# Antibody substitutions against a mycobacterial regulator

An arginine near the end of a helix dominated this site, with acidic side chains from both antibody chains converging on it. It belongs to the regulator of polyketide synthase expression from Mycolicibacterium chitae, represented here by what may be a single domain. All structures and outcomes below come from a computer model, so they are plausible predictions that no experiment has checked.

Target sequence: MLGPLALDSPEAERLRSTLRAYYACGGSKVAASSTLLVHEKTVAYRLRQASRQLGVSIDDHRVDTEAALSVLSVMR

Starting antibody Fv: VH: EVQLVESGGGLVQPGGSLRLSCAASGYTSSDAEVNWVRQAPGKGLEWVGRIFPSTGVTQYSGKFKGRFTISADTSKNTAYLQMNSLRAEDTAVYYCARTTDYGDPPYIVWGQGTLVTVSS VL: DIQMTQSPSSLSASVGDRVTITCRSSQSIDVSSFLVSLEWYQQKPGKAPKLLIYKASNLQSGVPSRFSGSGSGTDFTLTISSLQPEDFATYYCFQDGVTSSTFGQGTKVEIK

Backbone model:
């Protein structure tokens, strides 16, 4: 369930792409930052914003969140 | 330098309503997190809630559920706190605080506060 | 919502004293997580709060090194190693969480 992060907006896409990279990198901010070509602090900020806007810890709800991200990417 | 100015406080009768504003100047990002915090005279700080203006997502302390509504207008760089059914215990200075941090160290800017007095 | 309880509610101390303020949360706070924070704020009369410590132990930019924070789980401590006259203020712990945030009730520090 992506809630507000499912919006078709640049802001929501930025958070979704950061989450996808984070999960694809096994929950590594450092590796995700290299993949996204942004600073690690930017990854941390975006992940915190995503977690707060979803209302869940993204580390504790990885399977459901990652699955929702995958479904959304196929539908769009 | 980012500055925040709260406004809209004043004297209101019990049961009344007020809308507070938190206007940012020097503000360049819609990805901010804006928190409302209040402090009754002689009392401690109390978190009211927050908004993420880019998506409109809000979160509230359980104490204020249903009576207070937080909103934002990104075109005006302004967040709002709509307070309804006001009671004497809502008398407080209301602060807004805006965070645009990278987590280490955080960057937080506070407004000066606006006084709301609920009295008959 | 997580409850935050500070101790003591107030104290008086002399310049140069070591001051310790504690904060206990009703639920464990994982301060190693980048998703949350345990913070300490200073507030002087008539002013907005000022951030001193974040993530339980990290000193904010511009804050004197006599301030330090420690703790994990449910127990957290703010220490002022050598109290100065400008440290007269009320101090708050603050849990900055994913779904909500909470201040402690505050500790007033008076300088003799």
């Amino acid at each position: 369930m992506l809630g507000p992060l499912a919006l078709d907006s640049p802001e929501a896409e930025r958070l979704r792409s950061t989450l996808r990279a984070y999960y694809a990198c096994g929950g590594s901010k450092v590796a995700a930052s290299s993949t996204l070509l942004v600073h690690e602090k930017t990854v941390a900020y975006r992940l915190r914003q995503a977690s707060r806007q979803l209302g869940v810890s993204i580390d504790d709800h990885r399977v459901d969140t990652e699955a929702a991200l995958s479904v959304l990417s196929v539908m769009r | 330098e980012v500055q925040l100015v709260e406004s809209g406080g004043g004297l209101v009768q019990p049961g009344g309503s007020l809308r507070l504003s938190c206007a940012a100047s020097g503000y360049t990002s819609s990805d901010a997190e804006v928190n409302w915090v209040r402090q009754a005279p002689g009392k401690g700080l109390e978190w009211v809630g927050r908004i993420f203006p880019s998506t409109g997502v809000t979160q509230y302390s359980g104490k204020f559920k249903g009576r207070f509504t937080i909103s934002a207008d990104t075109s005006k760089n302004t967040a709002y706190l709509q307070m309804n059914s006001l009671r004497a215990e809502d008398t407080a200075v209301y602060y807004c605080a805006r965070t645009t941090d990278y987590g280490d160290p955080p960057y937080i800017v506070w407004g000066q506060g606006t006084l709301v007095t609920v009295s008959s | 919502d997580i409850q935050m309880t500070q101790s003591p509610s107030s104290l008086s101390a002399s310049v140069g004293d070591r001051v310790t303020i504690t904060c206990r949360s009703s639920q464990s706070i994982d301060v190693s997580s980048f998703l949350v924070s345990l913070e300490w704020y200073q507030q002087k009369p008539g002013k907005a709060p000022k951030l001193l410590i974040y993530k339980a132990s990290n000193l904010q930019s511009g804050v004197p090194s006599r301030f330090s924070g420690s703790g994990s789980g449910t127990d957290f401590t703010l220490t002022i190693s050598s109290l100065q006259p400008e440290d007269f203020a009320t101090y708050y712990c603050f849990q900055d969480g994913v779904t909500s945030s909470t201040f402690g009730q505050g500790t007033k520090v008076e300088i003799k």

Numbering runs sequentially along each chain. Antibody residues carry a VH or VL label, and unlabelled residues are the target's.

At the start, that arginine, Arg52, formed salt bridges with VH Glu33 and VL Asp96. On one side, VH Asp31 paired with Arg14 while CDR-H2 lay across Pro4, Gln49 and Gln53. On the other, VL Phe34 rested among Tyr22, Lys29, Ala44 and Leu47, and VL Leu35 and VL Val98 met the loop that begins at Gly55. Each mutant was built from, and compared with, the best design so far.

1. VH R50H, VH Q59V and VL V98L together came out behind in the prediction. The mutant had no reliable binding pose. Replacing VH Arg50 removed a positive charge near Arg52, but valine could not reproduce the side-chain hydrogen bond from VH Gln59 to the Arg52 backbone. That loss may have outweighed any relief from repulsion.

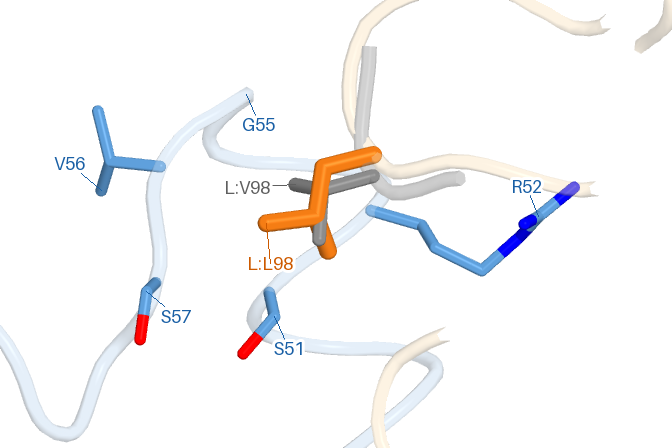
VL V98L near Arg52, Gly55 and Val56, with the old side chain in gray, the new one in orange and target residues in blue. Dashes in these pictures mark polar contacts in a single prediction; the discussion ignores those that don't recur across predictions.

2. VH G103S with VL F34W was predicted to be harmful. VL Phe34 had touched Tyr22, Lys29, Ala44 and Leu47, whereas tryptophan kept only Lys29, suggesting that its larger ring fitted poorly. VL Asp96 also lost a backbone hydrogen bond with Arg52. VH position 103 made no lasting contact in either form.

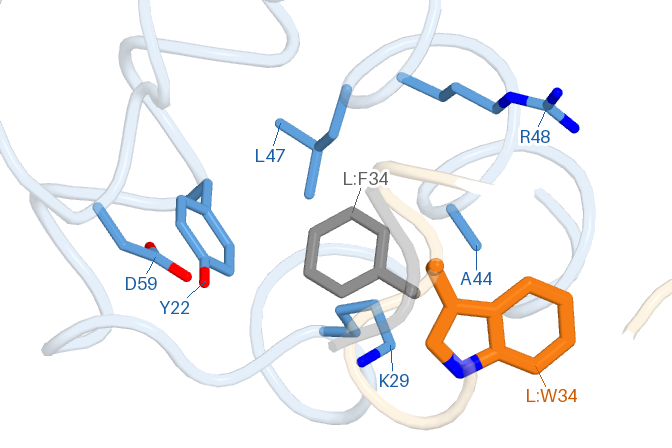
VL F34W beside Tyr22, Lys29, Ala44 and Leu47.

3. The pair VH E33Q and VH F52E fell behind in the prediction. No dependable pose emerged. Glutamine removed the charge that VH Glu33 had offered Arg52, while glutamate replaced a ring that had covered Gln49, Arg52 and Gln53. Either substitution could have been responsible.

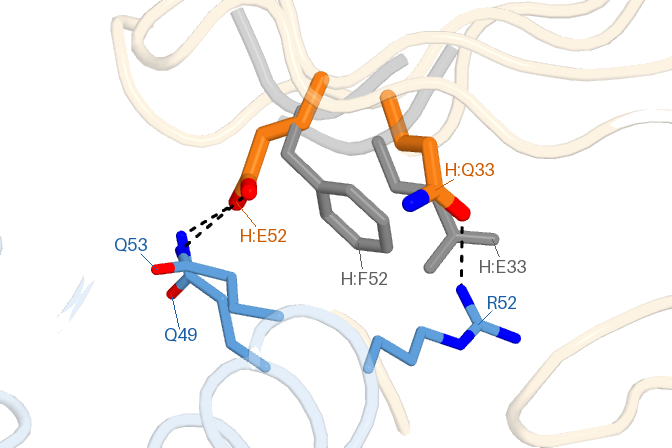
VH F52E and VH E33Q with Gln49, Arg52 and Gln53.

4. Combining VH T55E, VH D101P and VH G103Y was harmful in the prediction. The model could not place this mutant with confidence. VH Thr55 had touched Pro4 and hydrogen-bonded to Gln53, and glutamate may have been too long or too charged there. The other two positions had little target contact, but adding proline and removing glycine could have reshaped CDR-H3.

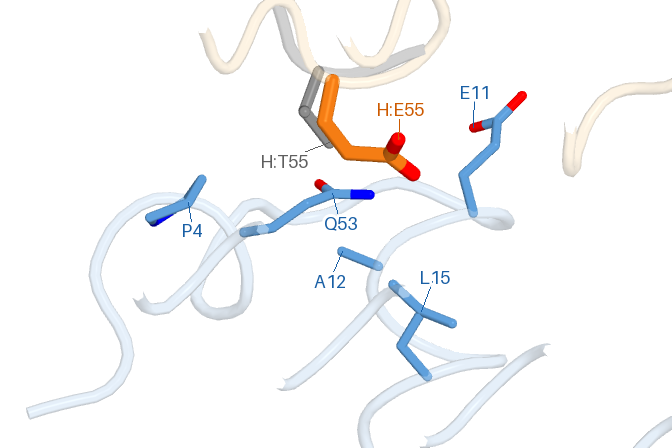
VH T55E, overlaid on the earlier design's pose, near Pro4, Glu11 and Gln53.

5. VH S30T plus VH Y102Q was predicted to be harmless, scoring about level, and was not kept. VH Thr30 hydrogen-bonded to Glu11 and VH Gln102 settled against Tyr45, where the old residues had only grazed those partners. A backbone hydrogen bond with Arg52 passed from VL Asp96 to VL Gly97. The added contacts brought no evident advantage.

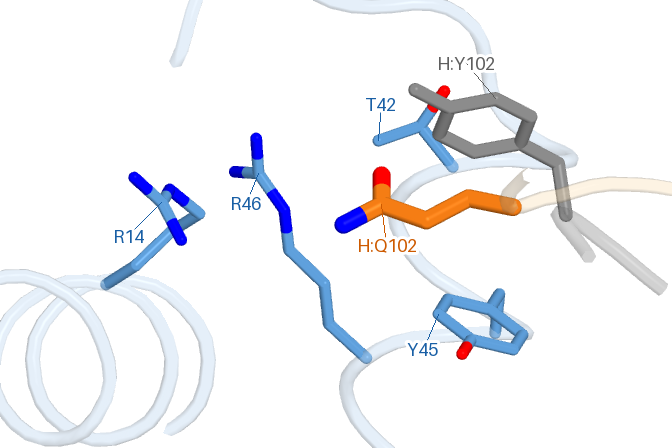
VH Y102Q near Thr42 and Tyr45, with the old binder overlaid on the new pose.

6. The prediction put VH T55W with VH D104A behind. The pose was again uncertain. Tryptophan placed a bulky ring where the small VH Thr55 had bonded to Gln53. Since VH Asp104 had only brushed Lys41, the tryptophan was the more obvious suspect, though it was not tested alone.

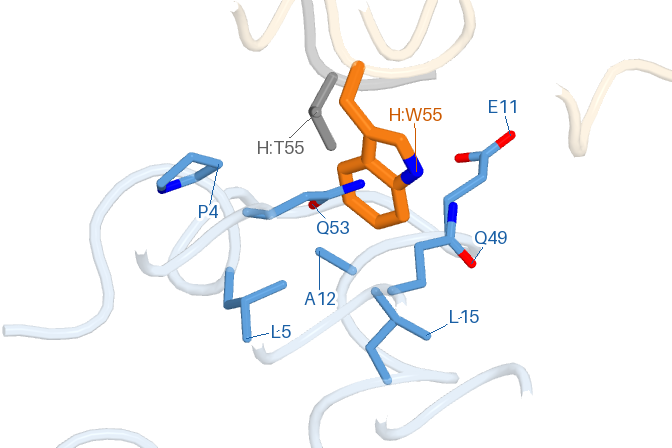
VH T55W among Pro4, Glu11, Leu15 and Gln53.

7. VH E33Y and VH D101V were jointly predicted to be harmful. The mutant found no convincing pose. VH Asp101 had been at the fringe of Tyr45 and Arg48, but VH Glu33 had paired directly with Arg52. As in mutant 3, losing that salt bridge was a plausible cause.

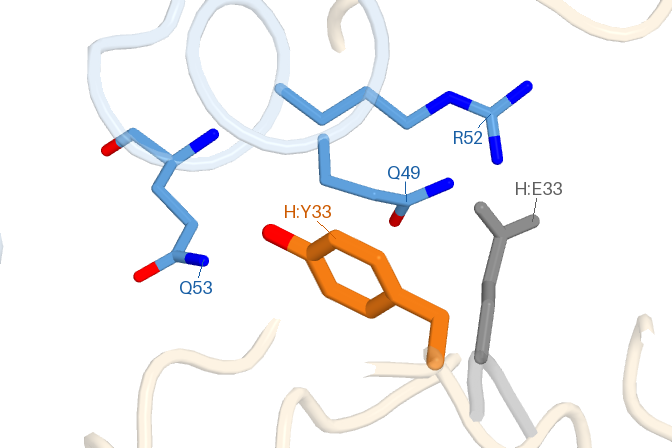
VH E33Y facing Gln49, Arg52 and Gln53.

8. With VH E33R, VH S54R and VH Y102S, the design came out far behind in the prediction. It had no trustworthy pose. Arginine at VH position 33 replaced the partner of Arg52 with a like charge, probably turning attraction into repulsion. The mutant also lengthened the side chain beside Glu11 and removed a ring near Tyr45, so the blame could not be isolated.

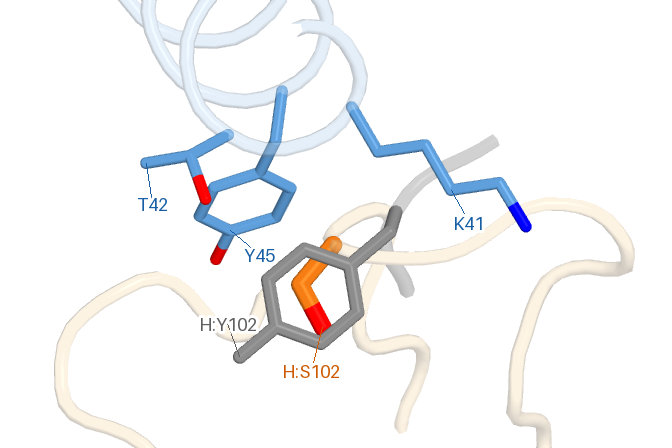
VH Y102S, overlaid on the earlier design's pose, near Lys41, Thr42 and Tyr45.

9. Pairing VH S30T with VL F34Y left the prediction about unchanged, and the starting design stayed in place. VH Thr30 again bonded to Glu11. VL Tyr34 retained Lys29, Ala44 and Leu47 but lost Tyr22, and VL Leu35 slipped away from Ile58. Tyrosine seemed to preserve more of the phenylalanine's fit than tryptophan had.

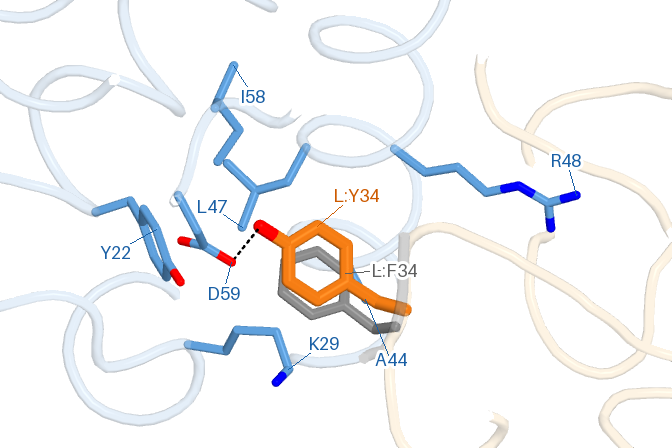
VL F34Y with Tyr22, Lys29, Ala44 and Leu47.

10. VH D31E with VL V98I came out ahead in the prediction and became the best design so far. VH Glu31 kept the Arg14 salt bridge and the backbone hydrogen bond with Tyr45, adding another with Gln49. VL Ile98 extended the valine's contact with Gly55 and Val56 to Ser57, and VH Tyr102 gained a hydrogen bond to Gln49. Each substitution added one carbon while preserving the chemistry, which may have improved reach.

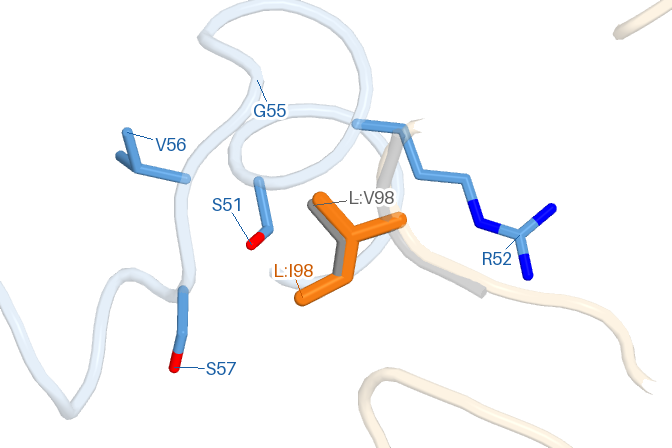
VL V98I along Gly55, Val56 and Ser57.

11. Adding VH D101F and VL L35W was predicted to be harmful. VL Trp35 kept the leucine's contacts with Ser51 and Ile58, reached Leu47 and Asp59, and hydrogen-bonded to Ser57. However, VH Glu31 and VH Tyr102 both lost their bonds to Gln49, while VH Phe101 merely skimmed Tyr45, as the aspartate had. The larger ring in VL may have won local contacts by shifting the antibody.

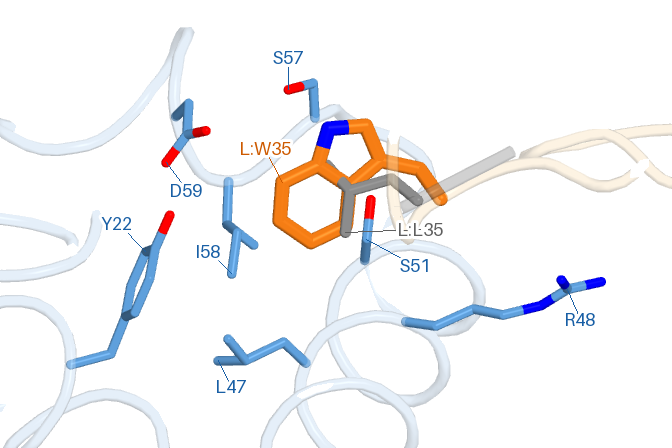
VL L35W among Leu47, Ser51, Ser57, Ile58 and Asp59.

12. VH F52N together with VL S32R was predicted to be helpful, and both were carried forward. VH Asn52 replaced the ring's broad contact with a hydrogen bond to Gln49. VH Glu33 gained a hydrogen bond to Gln49 and a backbone one with Tyr45. VH Glu31 traded Arg14 for Arg46 and lost its Gln49 bond, and VH Thr55 left Pro4. The smaller, neutral amide may have allowed a better polar fit. VL position 32 had no steady contact before or after, so its contribution was unclear.

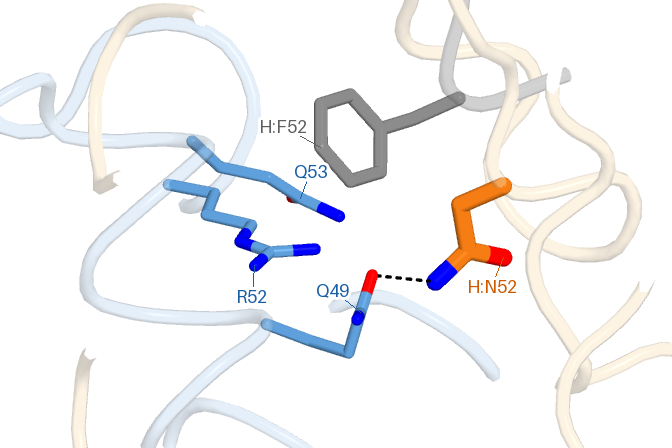
VH F52N next to Gln49, Arg52 and Gln53.

13. The trio VH A32L, VH D101S and VH Y102F moved ahead in the prediction and became the best design so far. VH Leu32 pressed against Tyr45, which alanine had scarcely reached. VH Phe102 kept Thr42 and also met Tyr45, giving up the tyrosine's contact with Lys41 and backbone hydrogen bond with Arg48. VH Glu31 regained Arg14, while VH Ser101 stayed clear of the target. Nonpolar cover for the Tyr45 ring was a likely source of the gain.

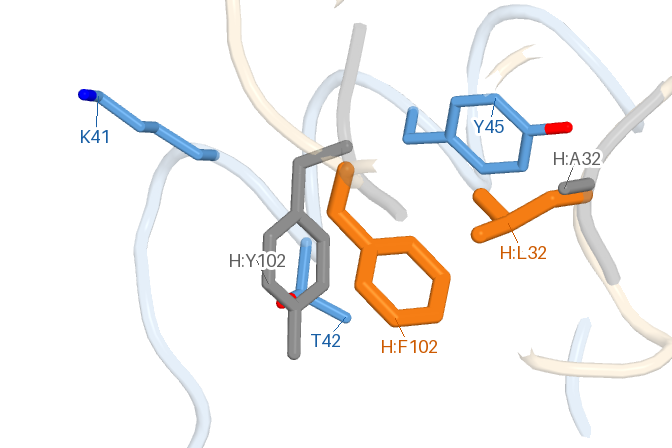
VH Y102F and VH A32L with Lys41, Thr42 and Tyr45.

14. VH F102P, VL L35A and VL D96G together were predicted to be very harmful. VL Gly96 could not form the salt bridge to Arg52, and VL Ala35 lost the leucine's close fit against Arg48, Ser57 and Ile58. VH Pro102 kept Tyr45 but not Thr42. New contacts from VL Phe34 to Ile58 and Asp59, and from VH Ser54 to Glu11, evidently did not compensate.

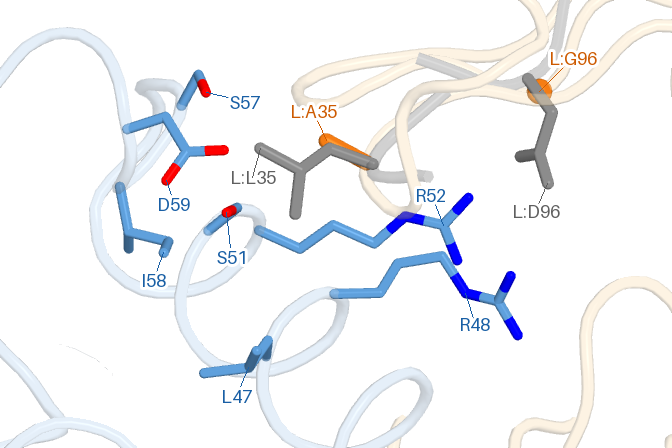
VL L35A and VL D96G near Arg48, Arg52, Ser57 and Ile58.

15. The prediction placed VH R50L, VH T55F and VL D96V far behind. VH Leu50 and VL Val96 hardly reached Arg52, so a salt bridge vanished along with the nearby like charge. VH Phe55 spread over Glu11, Leu15, Tyr45 and Gln49 but lost the threonine's bond to Gln53. VH Glu31 lost its salt bridges to Arg14 and Arg46. Added nonpolar contact appeared to be a poor exchange for these charge pairs.

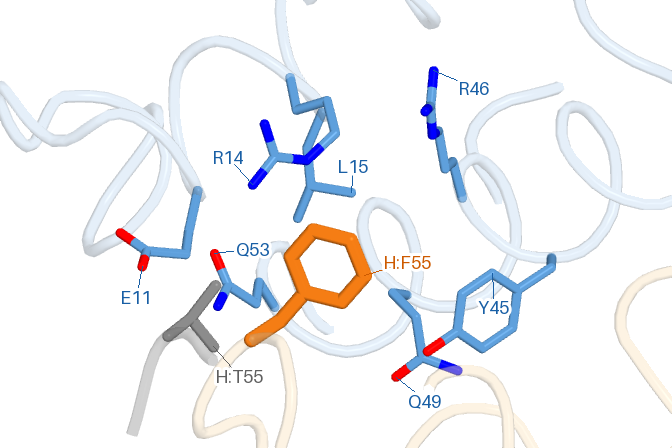
VH T55F among Glu11, Leu15, Tyr45, Gln49 and Gln53.

Mutant 13 was the best design overall, far ahead of the start in the prediction and with a confidently modelled interface. It carried VH D31E, A32L, F52N, D101S and Y102F, plus VL S32R and V98I.

Final sequence: VH: EVQLVESGGGLVQPGGSLRLSCAASGYTSSELEVNWVRQAPGKGLEWVGRINPSTGVTQYSGKFKGRFTISADTSKNTAYLQMNSLRAEDTAVYYCARTTSFGDPPYIVWGQGTLVTVSS VL: DIQMTQSPSSLSASVGDRVTITCRSSQSIDVRSFLVSLEWYQQKPGKAPKLLIYKASNLQSGVPSRFSGSGSGTDFTLTISSLQPEDFATYYCFQDGITSSTFGQGTKVEIK

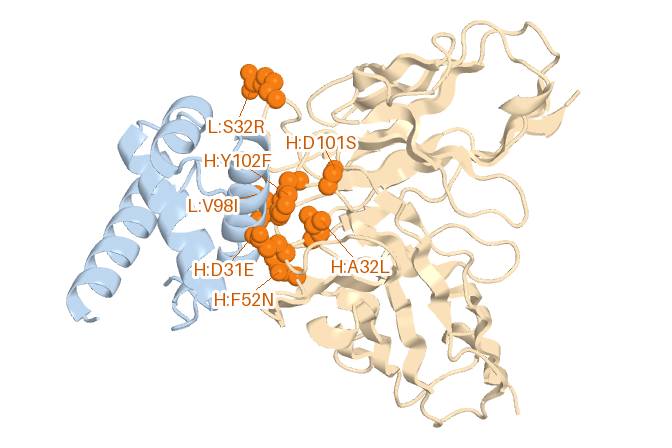
The final complex, with the target in pale blue, the binder in pale orange and side chains that differ from the start as orange spheres.

Because substitutions always came in groups, the preferences at single positions remain inferences. The predictions favored acidic side chains at VH 33 and VL 96 to hold Arg52, and a glutamate at VH 31 to reach Arg14 and Arg46. They favored small or neutral polar partners along the same helix: VH Asn52 for Gln49, VH Thr55 for Gln53 and VH Gln59 for the Arg52 backbone. Nonpolar side chains suited the flanks, with VH Leu32 and VH Phe102 on Tyr45, VL Phe34 by Tyr22 and Leu47, and VL Leu35 and VL Ile98 along the loop from Gly55 to Ile58.

The predictions argued against removing either acid beside Arg52, enlarging VH Thr55, putting tryptophan at VL 34 or 35, or shrinking VL Leu35 to alanine. Extra contacts were not enough when the existing salt bridges and hydrogen bonds were lost.